Side-chain preferences of an antibody against a charged helical surface

The surface covered by the binder was a largely helical patch, rich in charged side chains, on a polymerase/histidinol phosphatase N-terminal domain-containing protein from a Hydrogenedentes bacterium. The binder was an antibody Fv. All structures and outcomes were computed, each effect coming from a comparison of predicted interfaces rather than from measurement.

Target sequence: MGLKIDLHVHTRRYSPCSRLDPERLVRQGVKAGLDGIVITEHHHQWLDEELAELVEAADAPGFLLLSGFEYMSRHGDLLVYGLEPNRVADLLPGMPPRDAVLMVRLWGGVCIAAHPTRAGMGFDEEILTLPVDAIEVCSTNLQPHEQRLARKLAQQAGKPAIAASDAHHLPDVGAYAAEFDDPIRSMRDLKRAIRRGRFRTVPQAPQEARTT

Starting binder: VH: QVQLTESGPGLVAPSQSLSITCTVSGFSLTSKRVHWVRQPPGKGLEWLVVINLRGNPDYNSALKSRLSISKDNSKSQVFLKMNSLQTDDTAMYYCARAKIMDYWGQGTTLTVSS VL: DIELTQSPATLSVTPGDSVSLSCRASQSLDDYLHWYQQKSHESPRLLIKYATQRFSGIPSRFSGSGSGTDFTLSINSVETEDFGMYFCQQSYSYPFTFGGGTKLEIK

Modelled complex:
Amino acid sequence: MGLKIDLHVHTRRYSPCSRLDPERLVRQGVKAGLDGIVITEHHHQWLDEELAELVEAADAPGFLLLSGFEYMSRHGDLLVYGLEPNRVADLLPGMPPRDAVLMVRLWGGVCIAAHPTRAGMGFDEEILTLPVDAIEVCSTNLQPHEQRLARKLAQQAGKPAIAASDAHHLPDVGAYAAEFDDPIRSMRDLKRAIRRGRFRTVPQAPQEARTT
Amino acid sequence: QVQLTESGPGLVAPSQSLSITCTVSGFSLTSKRVHWVRQPPGKGLEWLVVINLRGNPDYNSALKSRLSISKDNSKSQVFLKMNSLQTDDTAMYYCARAKIMDYWGQGTTLTVSS
Amino acid sequence: DIELTQSPATLSVTPGDSVSLSCRASQSLDDYLHWYQQKSHESPRLLIKYATQRFSGIPSRFSGSGSGTDFTLSINSVETEDFGMYFCQQSYSYPFTFGGGTKLEIK
Repeated sequence: MGLKIDLHVHTRRYSPCSRLDPERLVRQGVKAGLDGIVITEHHHQWLDEELAELVEAADAPGFLLLSGFEYMSRHGDLLVYGLEPNRVADLLPGMPPRDAVLMVRLWGGVCIAAHPTRAGMGFDEEILTLPVDAIEVCSTNLQPHEQRLARKLAQQAGKPAIAASDAHHLPDVGAYAAEFDDPIRSMRDLKRAIRRGRFRTVPQAPQEARTT
Repeated sequence: QVQLTESGPGLVAPSQSLSITCTVSGFSLTSKRVHWVRQPPGKGLEWLVVINLRGNPDYNSALKSRLSISKDNSKSQVFLKMNSLQTDDTAMYYCARAKIMDYWGQGTTLTVSS
Repeated sequence: DIELTQSPATLSVTPGDSVSLSCRASQSLDDYLHWYQQKSHESPRLLIKYATQRFSGIPSRFSGSGSGTDFTLSINSVETEDFGMYFCQQSYSYPFTFGGGTKLEIK
């Protein structure tokens, strides 16, 4: 039985575009059947003590709550996980995506290309050679045709496909998630699991062989 | 096992200050928040204040000017102070654990009388 | 502040009866509504959390329902140990508030 984790969530505390109350986030995740959430604010990573307060508020011992952040590159957004807190400020917005990915890797983090085919917000063709660890192919902010394009893009780039909600409102939490077979209890475990590429989208994509 | 125990002076004169202590066991004050709630004799429950894991409070605004809360994590103790006591502050004072107040102490009675 | 209105104020019943206690909120709480029992000379005891979830050790004759603004605590086949006060409480926002209570008493 795999662990279901939503890797892409914004809250109103640190993402101005989000209406999502962080005090309700963990309980919403439990209701959605998630085992964990990684908060990914725009250019902000939560402190562990802040996360501990959210888990306490939800009365959900054992729920995995972590933080990375969403980095805005010159072309496209990156989900960044596993950097030391002081490194978040050192990763300046607006860098070429390749430079940002390489710096994150140098610092021991992992990167996912966020919603790469989203109209007006996606990557250009350089994504095919970016050394990201996965490509986000399902989110609430991708139209169905954009999701199909993102899956094709992940296949062409030779990168694992991953799903996450990109929630900005509570009902969107867990609408898409990643299911991992690896045990995950920390950011270190999450980084290892992402690097291994052994995960599935939730809900599982219509399997092409099954739909024919 | 989770336990909370309140202790206080019992009887206090009007205009004086109250200090009461909640001593906890079976959990850490760095892992759960603690509330104070009071109940006047024969009446309902009134929420007063909470102190979170980091020591930051949220006060009932109706009483905020007279209340302060603090804690000592190493002693497993939470402290409530209330100034300018009046006879209508006479009540049972409870501490309770966690966001949803799942475990309560047995309470300590405060009587404000001349 | 969020106001909680409990009704009825008093229920007089015979052991074995089934009862329902009402709590109405002045605004939507989603499911951030909890039920407590308080027997004479005791501290409150959590019965139901998040509108419907029985707390550990609570007998199955207690159940909760509702969401939003209207909530119900049901006791199926009241036992003699169930007589006392019942309070609803919201954790939607600070300050936390309680209803005025329903007294369950023997007829």

Binder residues carry the prefix H: (heavy chain) or L: (light chain) and are numbered sequentially along each chain; target residues have no prefix. Each round was compared with the parent sequence, the best design up to that point.

The first round introduced H:Leu53Phe in CDR-H2, where the leucine lay against Glu53 and Glu56. With this mutation applied, predicted binding went down. The phenylalanine kept both contacts and reached Ala52, but H:Arg33 lost a backbone hydrogen bond with Glu56, suggesting that the larger ring disturbed its neighbour.

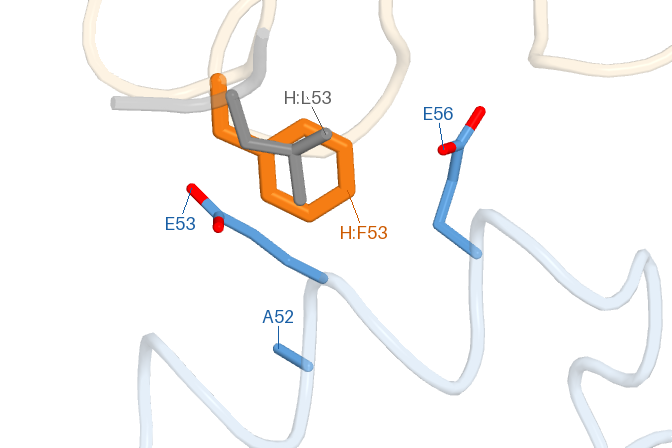
H:Leu53Phe beside Ala52, Glu53 and Glu56, with the old side chain in gray, the new one in orange and target residues in blue. Dashes in these pictures mark polar contacts in a single prediction; only those that persist from model to model count as bonds in the text.

The binder was next modified through H:Arg54Leu/L:Asp31Ser. The CDR-H2 arginine had touched Glu53 and formed a salt bridge with Glu49, while the CDR-L1 aspartate had bridged Arg27 and Lys31. Predicted affinity fell sharply. The complex could not be modelled reliably, and this round alone could not apportion the loss.

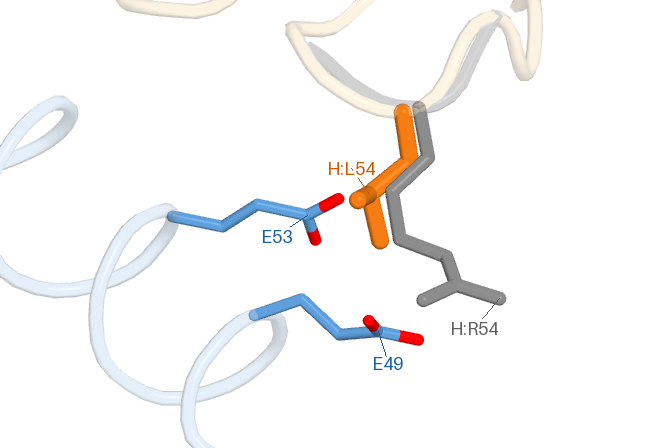
H:Arg54Leu near Glu49 and Glu53, with the variant laid onto the parent's pose.

L:Asp31Ser was then made alone, again replacing the partner of Arg27 and Lys31. This variant was predicted to be far less able to bind. Its placement was also uncertain, probably because a neutral serine could not balance two positive charges. This mutation was enough to account for the preceding result.

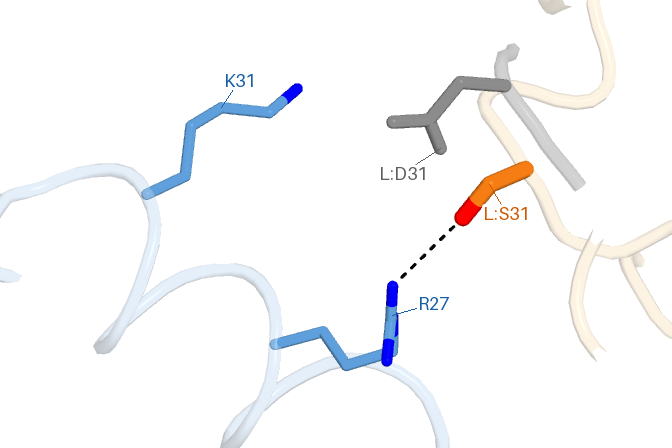
L:Asp31Ser beside Arg27 and Lys31.

In the fourth round, H:Arg33Asp replaced a CDR-H1 arginine that met Glu56 through packing, a salt bridge and a backbone hydrogen bond. Computed binding went down steeply. No dependable arrangement emerged; a carboxylate facing the target's glutamates had presumably turned attraction into repulsion.

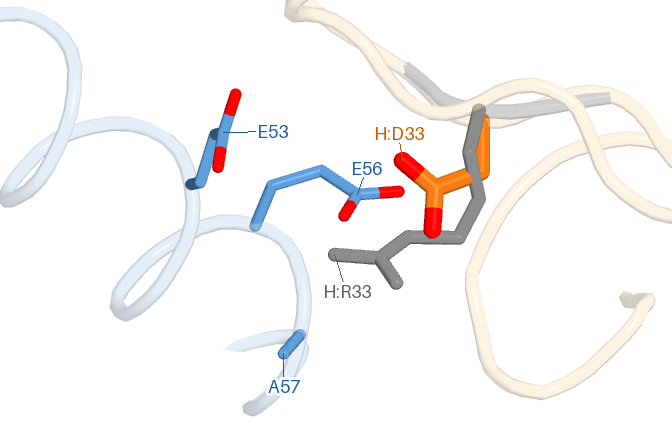
H:Arg33Asp overlaid on the parent's pose, near Glu53, Glu56 and Ala57.

H:Lys32Arg/L:Tyr32Lys altered a CDR-H1 lysine that only grazed Glu56 and a CDR-L1 tyrosine that rested against Arg27. Modelled affinity fell a long way, and the binder's position became unclear. Placing a lysine beside Arg27 was a plausible cause, although neither mutation was tested alone.

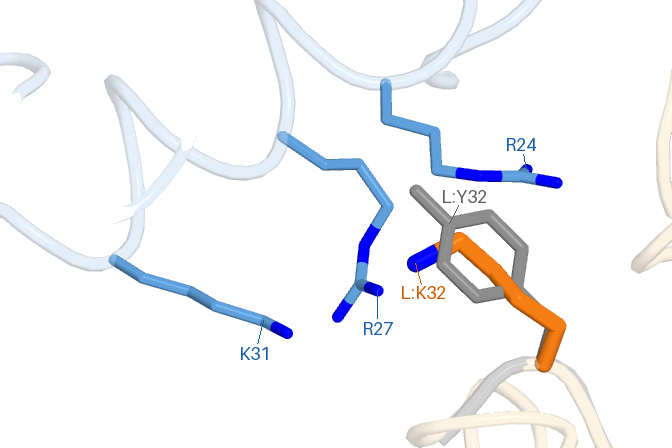
L:Tyr32Lys superimposed on the parent's pose, with Arg24, Arg27 and Lys31.

The sixth round made H:Arg33Tyr, at the arginine paired with Glu56. The variant was expected to bind less well. The tyrosine hydrogen-bonded to Glu53 and lay against Glu53, Glu56 and Ala57. H:Lys32 took up a salt bridge with Glu56, and L:Lys49 moved against Asp59. These gains apparently did not replace the arginine, and both substitutions here pointed to a preference for positive charge.

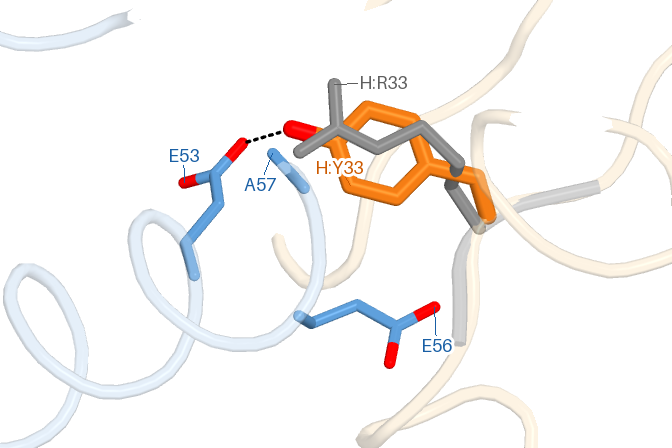
H:Arg33Tyr among Glu53, Glu56 and Ala57.

H:Ser31Asn changed a CDR-H1 serine in marginal contact with Glu56. Predicted binding stayed about flat, and the parent sequence was retained. The asparagine was just as peripheral, which probably left it little to contribute.

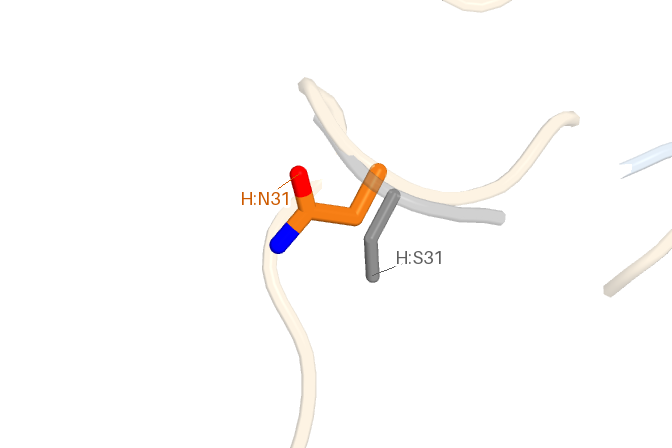
H:Ser31Asn, with no target residue close enough to be drawn.

The eighth round combined H:Ile100Lys/L:Tyr32His. The CDR-H3 isoleucine had only brushed Asp59, whereas the tyrosine lay against Arg27. Computed affinity dropped greatly, and no trustworthy complex was obtained. Both variants lacking L:Tyr32 had now fared badly, hinting that its broad ring mattered, but each carried a second mutation.

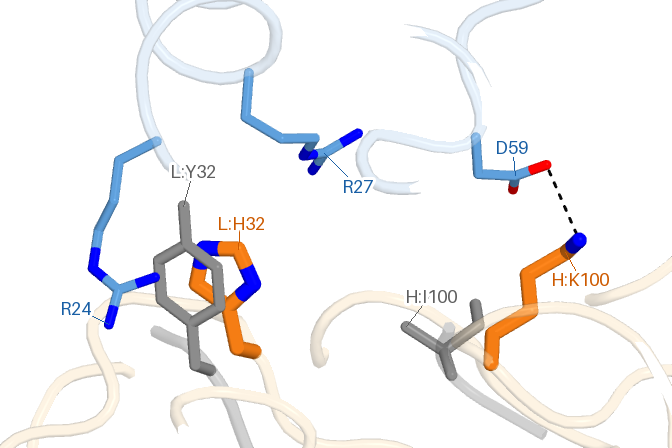
L:Tyr32His and H:Ile100Lys, shown with Arg24, Arg27 and Asp59.

H:Leu53Ala shortened the side chain lying across Glu53 and Glu56. The variant was predicted to be much less able to bind and could not be placed with confidence. Taken with the phenylalanine result, this suggested a space that leucine filled well, alanine being too small and phenylalanine too bulky.

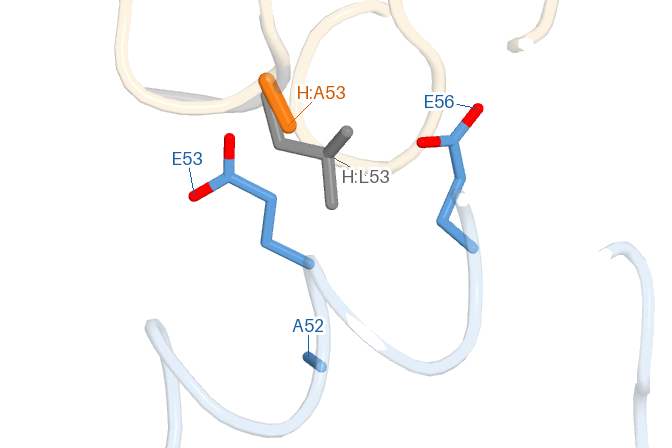
H:Leu53Ala beside Ala52, Glu53 and Glu56.

In the tenth round, H:Arg54Leu alone replaced the arginine that bridged Glu49 and touched Glu53. Predicted binding went up, and the variant became the parent sequence. The leucine lay against Glu49, H:Lys32 settled against Glu56, and H:Arg33 gained a salt bridge with Glu53. The lost ion pair was apparently dispensable, perhaps because its removal let H:Arg33 engage both glutamates.

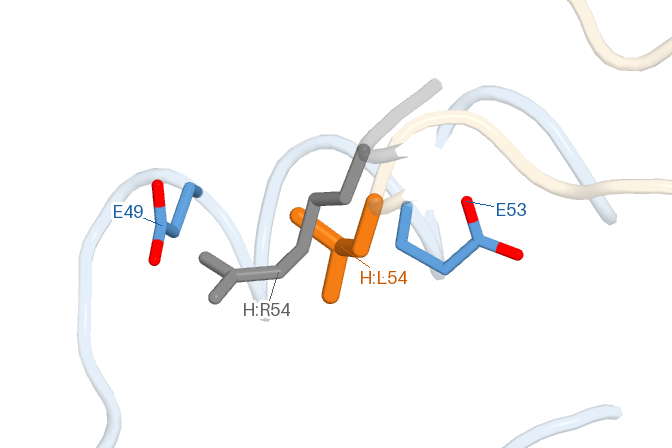
H:Arg54Leu beside Glu49 and Glu53.

L:Asp30Ser altered a CDR-L1 aspartate that, in this parent, formed a salt bridge with Lys31. Modelled affinity fell markedly. The serine hardly reached Lys31, implying that this lysine was best served by a second acidic partner alongside L:Asp31.

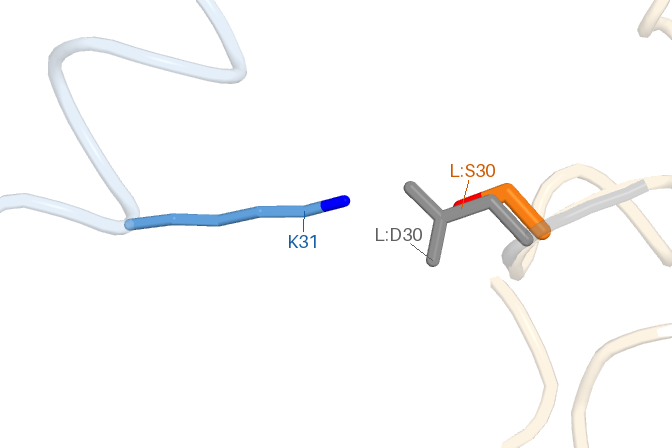
L:Asp30Ser next to Lys31.

L:Asp31Gly removed the side chain bridging Arg27 and Lys31. The variant was expected to bind far more weakly, and its docking was unresolved. Glycine, like serine, lacked the negative charge, which was the simplest explanation for both results.

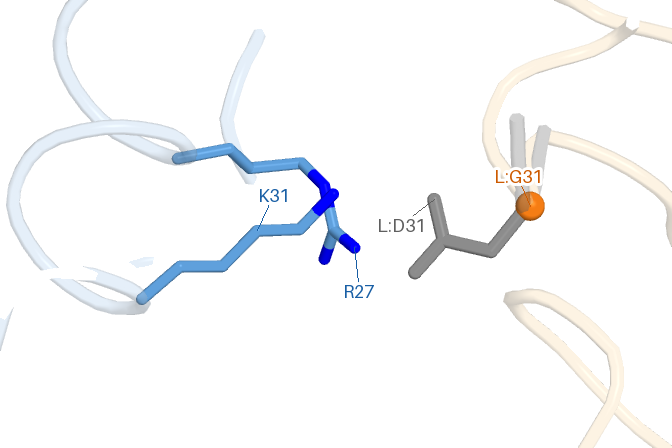
L:Asp31Gly set onto the parent's pose, near Arg27 and Lys31.

The thirteenth round introduced L:Gln53Glu/L:Ser93Asn. The CDR-L2 glutamine had been at the fringe of Arg27, and the CDR-L3 serine at the fringe of Arg24. Computed binding went up, and both mutations were carried forward. The glutamate formed a salt bridge with Arg27 and the asparagine a hydrogen bond with Arg24. Each offered a suitable partner to an arginine, but their contributions were not separated.

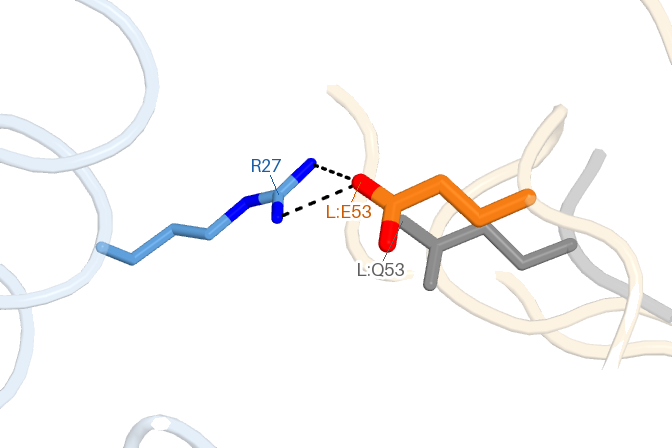
L:Gln53Glu beside Arg27.

H:Leu53Phe/L:Tyr50Arg replaced the leucine against Glu53 and Glu56 and a CDR-L2 tyrosine against Arg27. Predicted affinity fell heavily, with no reliable model of the complex. The phenylalanine had already been unfavourable in an earlier parent, and an arginine facing Arg27 may have added repulsion.

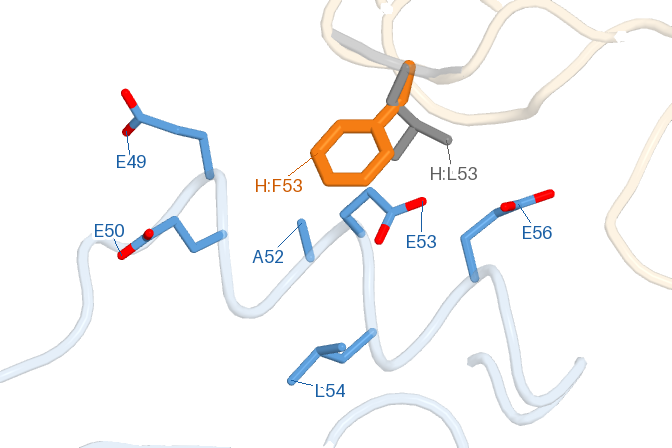
H:Leu53Phe laid onto the parent's pose, near Ala52, Glu53 and Glu56.

L:Tyr50Phe removed only the hydroxyl from the ring resting against Arg27. The variant was predicted to be better able to bind and was retained. The phenylalanine kept Arg27 and also reached Ala58. H:Asn52 made a hydrogen bond with Glu53, while H:Arg33 exchanged its backbone hydrogen bond with Glu56 for one to the backbone of Glu53. A less polar ring may have suited the alanine, although the heavy-chain shifts had no evident explanation.

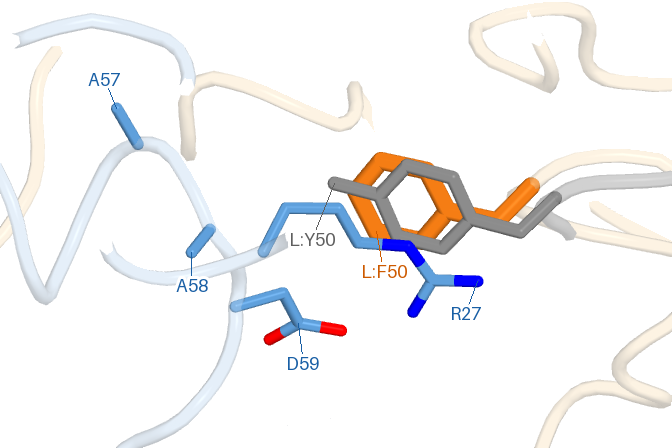
L:Tyr50Phe with Arg27, Ala57, Ala58 and Asp59.

The best design overall therefore carried H:Arg54Leu/L:Gln53Glu/L:Ser93Asn/L:Tyr50Phe. Its interface was modelled with confidence, and it was predicted to bind far better than the starting antibody.

Final binder: VH: QVQLTESGPGLVAPSQSLSITCTVSGFSLTSKRVHWVRQPPGKGLEWLVVINLLGNPDYNSALKSRLSISKDNSKSQVFLKMNSLQTDDTAMYYCARAKIMDYWGQGTTLTVSS VL: DIELTQSPATLSVTPGDSVSLSCRASQSLDDYLHWYQQKSHESPRLLIKFATERFSGIPSRFSGSGSGTDFTLSINSVETEDFGMYFCQQSYNYPFTFGGGTKLEIK

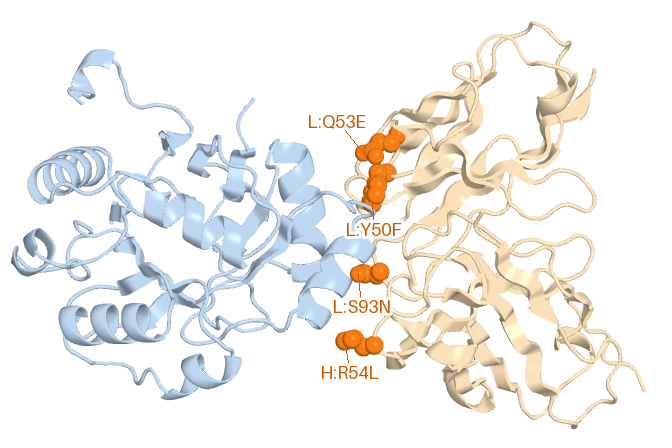
The final complex, with the target in pale blue, the binder in pale orange and the mutated side chains as orange spheres.

The predictions favoured a binder that matched the two charged regions of the patch. Around Arg24, Arg27 and Lys31, they favoured acidic side chains at L:30 and L:31, phenylalanine at L:50 and, tentatively, tyrosine at L:32. Glutamate at L:53 and asparagine at L:93 were supported as a pair. Around Glu49, Glu53 and Glu56, they favoured arginine at H:33 and leucines at H:53 and H:54. The salt bridges of H:Lys99 with Glu23 and L:Lys49 with Asp59 were present in both the starting and final models but went untested. The changes to avoid were neutralising the CDR-L1 aspartates, removing or reversing the charge at H:33, shrinking or enlarging H:Leu53 and, less certainly, placing positive charge beside Arg27.